Two neighbouring aspartates, flanked by methionines, glycines and asparagines, make an awkward patch to bind. Covering the greasy side chains means pushing water away from polar groups, which then need new partners. That was the problem an antibody Fv faced on the loops and short strands of a bacterial DUF4383 domain-containing protein.

The target: MLRRLGYFYGGAFITGGVLGFVPGVTVDDMFLGIFMVNPLHSAMHAASGVIFLLASTLGAGAARLWFQIFGAVYAALAAMGFWVGNGMILNCITNNWNDSWGHAGLALSMLVIGFATAKPAALARA

The starting Fv: VH: EVQLVESGGGLVQPGGSLRLSCAASGFDVDDYYIHWVRQAPGKGLEWVARIHSGYRSIRYADSVKGRFTISADTSKNTAYLQMNSLRAEDTAVYYCSRQGVDYGYGMDVWGQGTLVTVSS VL: DIQMTQSPSSLSASVGDRVTITCRASQDIDDLLAWYQQKPGKAPKLLIYSADTLQSGVPSRFSGSRSGTDFTLTISSLQPEDFATYYCQQHLLDEKTFGQGTKVEIK

Modelled complex:
Amino acid sequence: MLRRLGYFYGGAFITGGVLGFVPGVTVDDMFLGIFMVNPLHSAMHAASGVIFLLASTLGAGAARLWFQIFGAVYAALAAMGFWVGNGMILNCITNNWNDSWGHAGLALSMLVIGFATAKPAALARA
Amino acid sequence: EVQLVESGGGLVQPGGSLRLSCAASGFDVDDYYIHWVRQAPGKGLEWVARIHSGYRSIRYADSVKGRFTISADTSKNTAYLQMNSLRAEDTAVYYCSRQGVDYGYGMDVWGQGTLVTVSS
Amino acid sequence: DIQMTQSPSSLSASVGDRVTITCRASQDIDDLLAWYQQKPGKAPKLLIYSADTLQSGVPSRFSGSRSGTDFTLTISSLQPEDFATYYCQQHLLDEKTFGQGTKVEIK
């Protein structure tokens, strides 16, 4: 299950990142008419997707780790996005309110997958 | 009220330079795309450049790339068009206009225009 | 680059007439087209954006429509204040090209 979810998130992130560069899909810096993007923002999504694919080929443990890592990273992006609002995160990543909510939703889903599906043998025996 | 006012137009010799100003009131210049659009005497409209200073997004028409620089000063709520290496074909009335950042919006606010004449 | 071809280049009409102006894009631009009205010595005024959405404060006699790459501005009943030049503009690409304009004159 974790590897399948990792492949799915990997594909979705790559697709969304690549389409962020496509004229017509992104019009006046707005992806799908909803999310403000710039080249770094779209490249970060594509890079996240590549890492999910690689982690999933390595195994469920790697996939779980990267769900946990990107869950935390995208939660931080969401938090910074809500602080900035319509503007630039760290002066380099374009953000609007829809981006912040999108990052928050992604972060929540990835944290749930990375942590809620794990039952460490030590905790189960304790 | 929402308003744009251009200034800085005038007569200049070929190869010369001018800086146009677009002063905004009633809204923050860094929340919108600000465009420059020009109209040669008796001719149609030609898009020149745009900036969104909040997102640091700048684009130019091919006809002006390398010669014109668009910028904004948020503290003065003003956009600028620095025009260098001017040519006779740059003679036009230059308008600034604003475009919202929502999908599919047009240029909803325009200034009165400022005339630039490039002639020997 | 996208080229926008307007037709006709000029027309004469009387008050009360139904006027139709056409704009053709050189490629598919979805509905990302705006219409502007310009009177002599004045700045352009936005009439319609997203092909068919009327700008706030614009009279309902103005309407826009799309069929493929053909876009139409219609004035259902021409008024004295509508004698002007009309421009279409595409918004798909970064270079926001305009049509060459259509002058509407008094017959």

Every structure and binding outcome here was computed, and none was measured. H: and L: mark the antibody's heavy and light chains, each numbered sequentially, and residues without a prefix belong to the target.

The first step, H:R56Q + H:D102Y, made predicted binding stronger. In CDR-H2, the arginine had lain against N91 and hydrogen-bonded to its side chain and backbone. Glutamine kept a bond to N91 and leaned on M88, although H:Y55 lost its bond to the N95 backbone. Position H:102 only grazed M30 either way, but shedding a negative charge near an acidic loop may have helped. Both substitutions were kept.

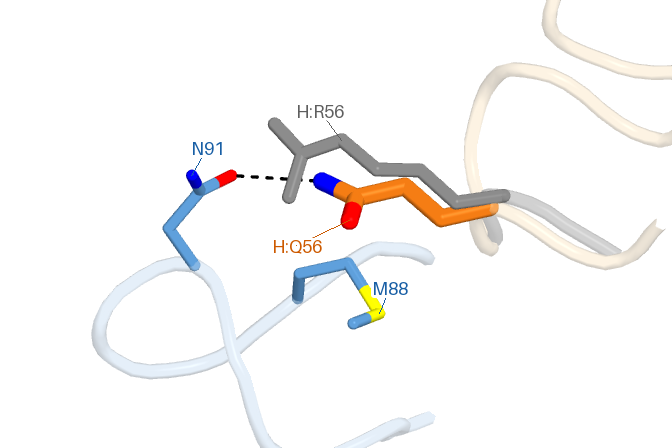
H:R56Q beside M88 and N91, with the old side chain in gray, the new one in orange and target residues in blue. Here and below, any dashes link polar atoms that lie close in one sampled model; the text goes by what most predictions agree on, which may be fewer bonds.

With H:Y33Q + H:Y103V + L:H91Y, computed binding went down. H:Y33 had hydrogen-bonded to D29 and the D28 backbone, whereas glutamine merely rested on D28, and H:Q99 lost its D28 bond too. Valine at H:103 added M30 to the tyrosine's contacts with V27 and G33, while L:91 stayed peripheral. Leaving the aspartates with fewer partners was the likeliest cost.

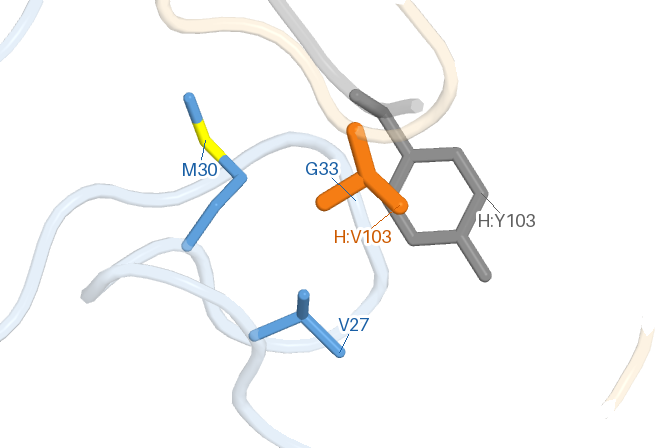
H:Y103V with V27, M30 and G33.

H:Y55K + L:D94N was strongly disfavored by the calculation, which could no longer place the antibody reliably. H:Y55 had spread across M36, N86, G87 and T94, a surface that probably suited a flat ring better than a flexible, charged chain. Any relief from removing the charge of L:D94, close to D28, did not compensate.

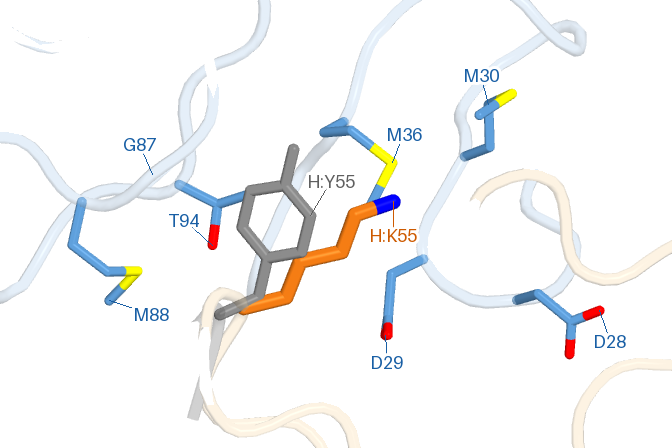
H:Y55K laid onto the earlier design's pose, near M36, G87 and T94.

Next came H:G54R + H:Y103E + L:L92Y, and computed binding went up. Arginine reached N86 and G87, where glycine had offered almost nothing. In CDR-L3, tyrosine took over the leucine's contact with G24. Glutamate at H:103 gave up V27 and G33, so those contacts appeared dispensable. The added reach at H:54 was a plausible source of the gain, though it was not tested alone. This became the best design so far.

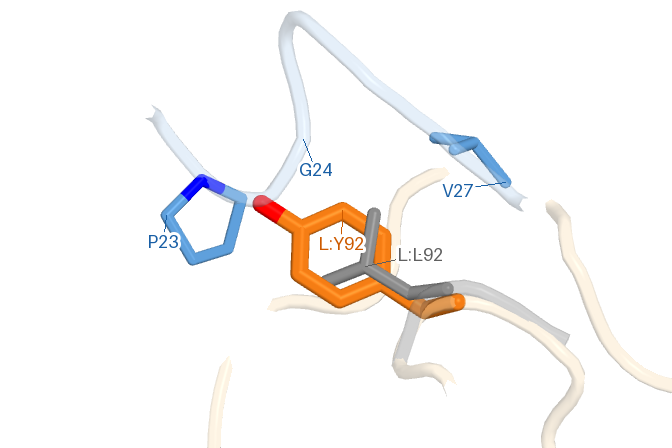
L:L92Y next to P23, G24 and V27.

Predicted binding was far weaker after H:Y55N + H:Q56R + L:L32I, and no dependable pose emerged. The step removed the H:55 ring, replaced the glutamine bonded to N91 and reshaped the leucine lying on V27. Since the starting design had docked with arginine at H:56, suspicion fell more on the missing ring.

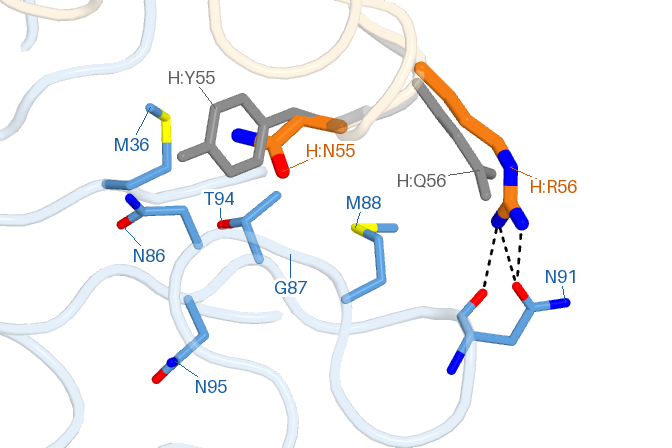
H:Y55N and H:Q56R near M36, N86, G87, N91 and T94.

H:Y55N + H:Q56L + H:Y102K also sent computed binding sharply down, leaving the pose uncertain. Asparagine again replaced the broad ring, and leucine could not hydrogen-bond to N91. Lysine displaced H:Y102, which in the best design so far lay on M30 and bonded to N86 and N96. Any of these losses could have contributed.

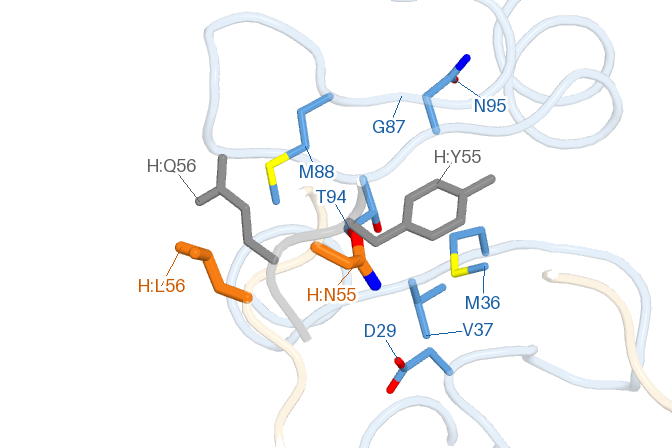
H:Y55N and H:Q56L near M36, G87, M88 and T94.

The calculation heavily disfavored H:S57E + H:Y102G + L:L32V, with no trustworthy complex to inspect. H:S57 had hydrogen-bonded to D29, so glutamate probably set like charges against each other. Glycine stripped away the side chain covering M30, and valine shortened the one touching V27.

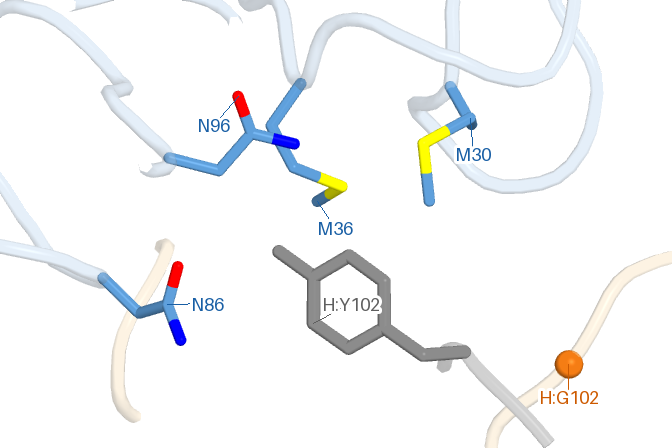
H:Y102G laid onto the earlier design's pose, with M30, M36, N86 and N96.

H:R50Q + H:R54G + H:Y102F gave weaker predicted binding. H:R50 had formed salt bridges with both D28 and D29, while glutamine managed only a hydrogen bond to D28. H:Y33 and H:Q99 also lost their hold on D28, although H:R59 moved in. Glycine surrendered the packing on N86 and G87, and phenylalanine, lacking the hydroxyl that had bonded to N86 and N96, only brushed M30 and G33.

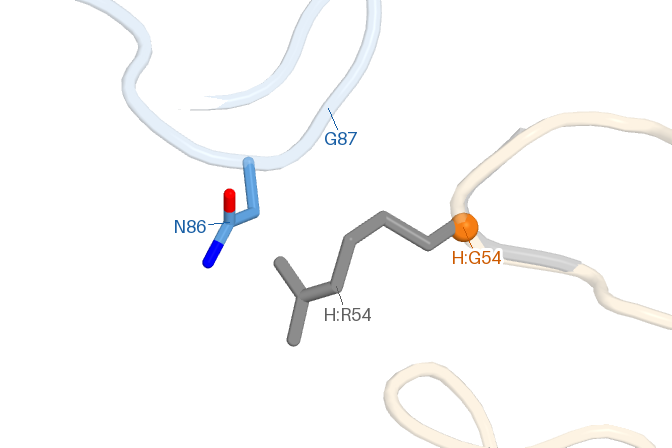
H:R54G beside N86 and G87.

For H:V101I + H:Y105P + L:D94S, predicted binding was stronger. The larger isoleucine settled against M36, which valine had only skimmed. Serine removed a negative charge beside D28, presumably easing repulsion. Neither residue at H:105 made lasting contact with the target, so the contacts could not explain any effect of the proline. All three were carried forward.

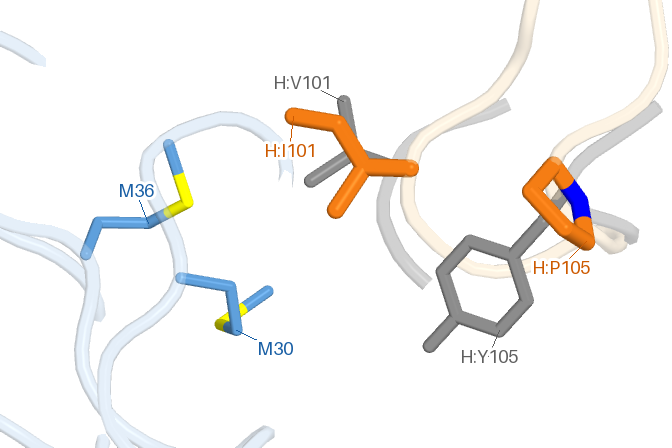
H:V101I and H:Y105P with M30 and M36.

Computed binding fell with H:Y33S + H:S57L + L:Y92W. Serine at H:33 no longer reached the aspartates, and leucine at H:57 touched D29 without the former hydrogen bond. Tryptophan still covered P23 and G24 but lost the tyrosine's bond to the P23 backbone. H:R59 gained a salt bridge to D29, yet H:R50 let go of D28 and H:Q56 of N91. The loss of polar partners seemed to matter more than the packing that remained.

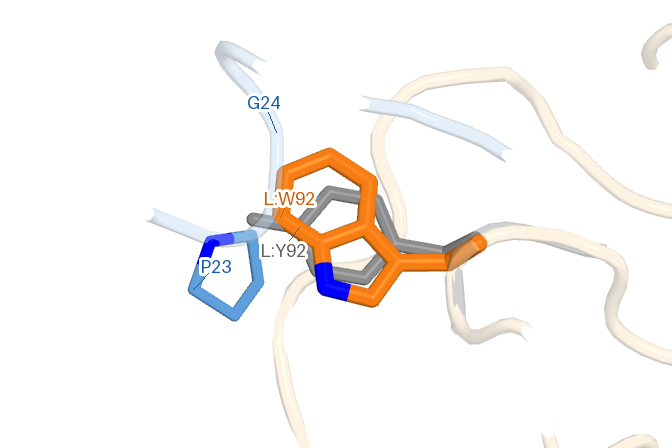
L:Y92W against P23 and G24.

H:I101Q + H:Y102R + L:K96I was disfavored by the calculation. The polar replacements in CDR-H3 abandoned M36 and M30, and isoleucine erased the L:K96 salt bridge to D28. New hydrogen bonds, from H:R54 to the N86 backbone and from L:H91 to D28, apparently fell short of covering these losses.

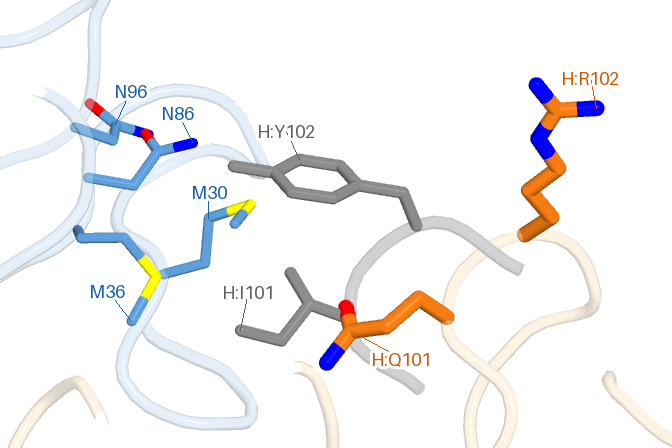
H:Y102R and H:I101Q near M30, M36, N86 and N96.

H:Y55F + H:I101V left predicted binding about the same, and the best design so far stood. Phenylalanine covered M36, N86, G87 and T94 just as tyrosine had, suggesting that the ring mattered more than its hydroxyl. Valine drew back from M36, while H:Y102 regained a bond to N96.

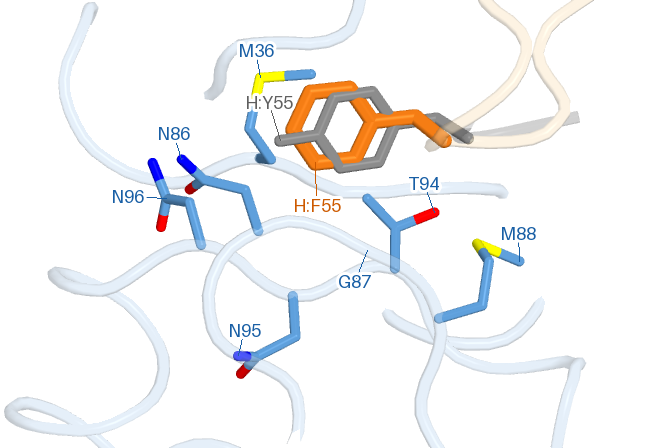
H:Y55F among M36, N86, G87 and T94.

Computed binding was also essentially unchanged by H:R54K + H:Q56N + H:I101V, which was not adopted. Lysine lay on N86 and G87 as arginine had. The shorter asparagine lost N91 and most of its contact with M88, and valine again loosened from M36 as H:Y102 bonded to N96. These positions seemed to allow conservative swaps, unless gains and losses had cancelled.

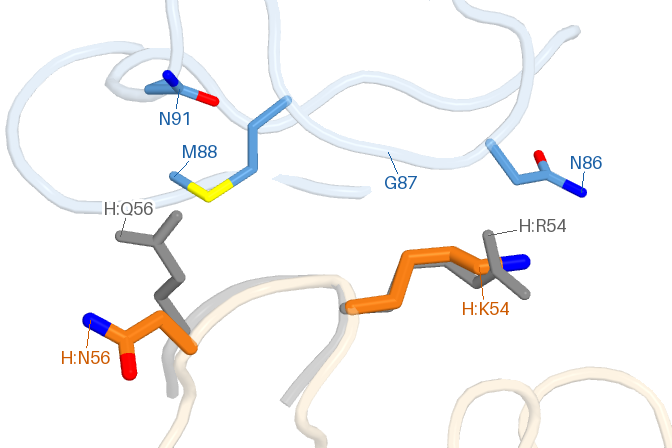
H:R54K and H:Q56N beside N86, G87, M88 and N91.

With H:Y33V + H:S57N + H:Q99K, predicted binding was much weaker. Asparagine preserved the bond to D29, and lysine turned a hydrogen bond to D28 into a salt bridge, but valine lost everything H:Y33 had done at the aspartates. Farther away, contacts with G87, N91 and M36 slipped. Extra charge pairing, including H:R59 with D29, did not rescue the combination.

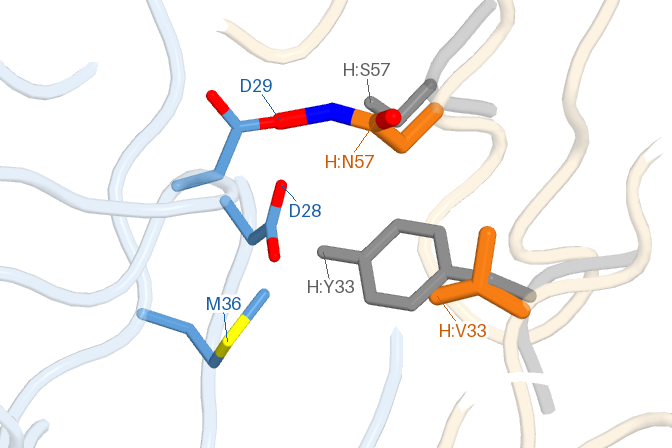
H:Y33V and H:S57N near D28 and D29.

H:Y55R + H:I101E drove computed binding steeply down. Arginine retained only M36 from the tyrosine's footprint, and glutamate left that methionine altogether. H:R54 also came off N86, and H:Y102 off M30. Charged groups were probably a poor match for this partly greasy surface.

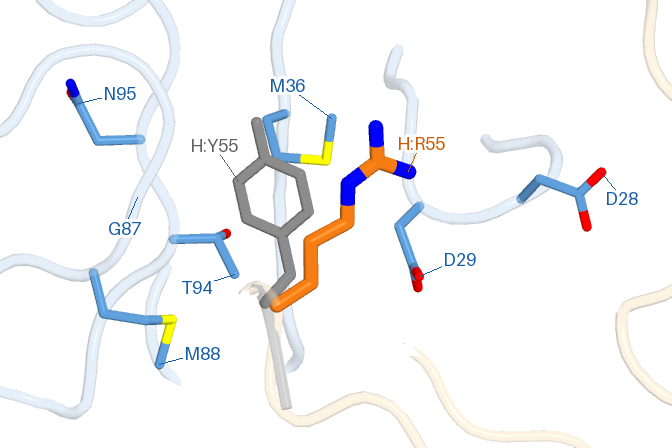
H:Y55R near M36, G87 and T94.

The best design overall carried H:G54R + H:R56Q + H:V101I + H:D102Y + H:Y103E + H:Y105P + L:L92Y + L:D94S. Its predicted binding was far stronger than that of the start, and its interface was modelled with confidence.

Its sequence: VH: EVQLVESGGGLVQPGGSLRLSCAASGFDVDDYYIHWVRQAPGKGLEWVARIHSRYQSIRYADSVKGRFTISADTSKNTAYLQMNSLRAEDTAVYYCSRQGIYEGPGMDVWGQGTLVTVSS VL: DIQMTQSPSSLSASVGDRVTITCRASQDIDDLLAWYQQKPGKAPKLLIYSADTLQSGVPSRFSGSRSGTDFTLTISSLQPEDFATYYCQQHYLSEKTFGQGTKVEIK

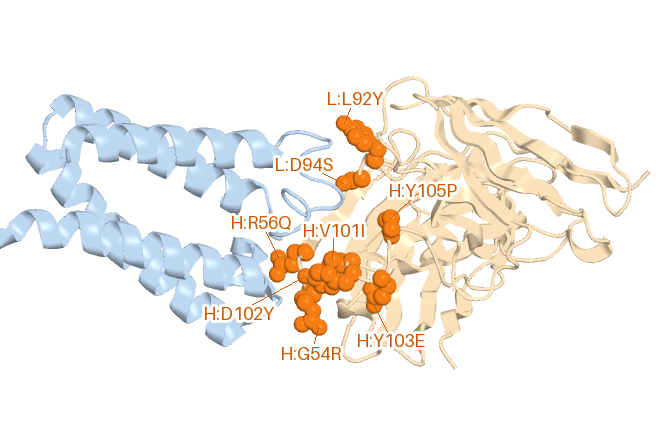
The whole final complex, with the target in pale blue, the binder in pale orange and side chains that differ from the start as orange spheres.

Because substitutions always came in groups, the preferences at single positions remained inferences. Around D28 and D29, the predictions favored positive charges at H:R50 and L:K96, supported by hydrogen bonds from H:Y33, H:S57 and H:Q99. Across M36, N86, G87 and T94, they favored an aromatic ring at H:55, either tyrosine or phenylalanine, with a long basic side chain at H:54 and an amide at H:56. A branched hydrophobic residue at H:101 and tyrosine at H:102 suited the methionines, while L:L32 covered V27 and L:Y92 met P23 and G24. The combinations to avoid, according to the calculation, were those that replaced H:Y33, removed the H:55 ring, broke the salt bridges, charged H:101 or H:102, or brought an acidic side chain up against the aspartates.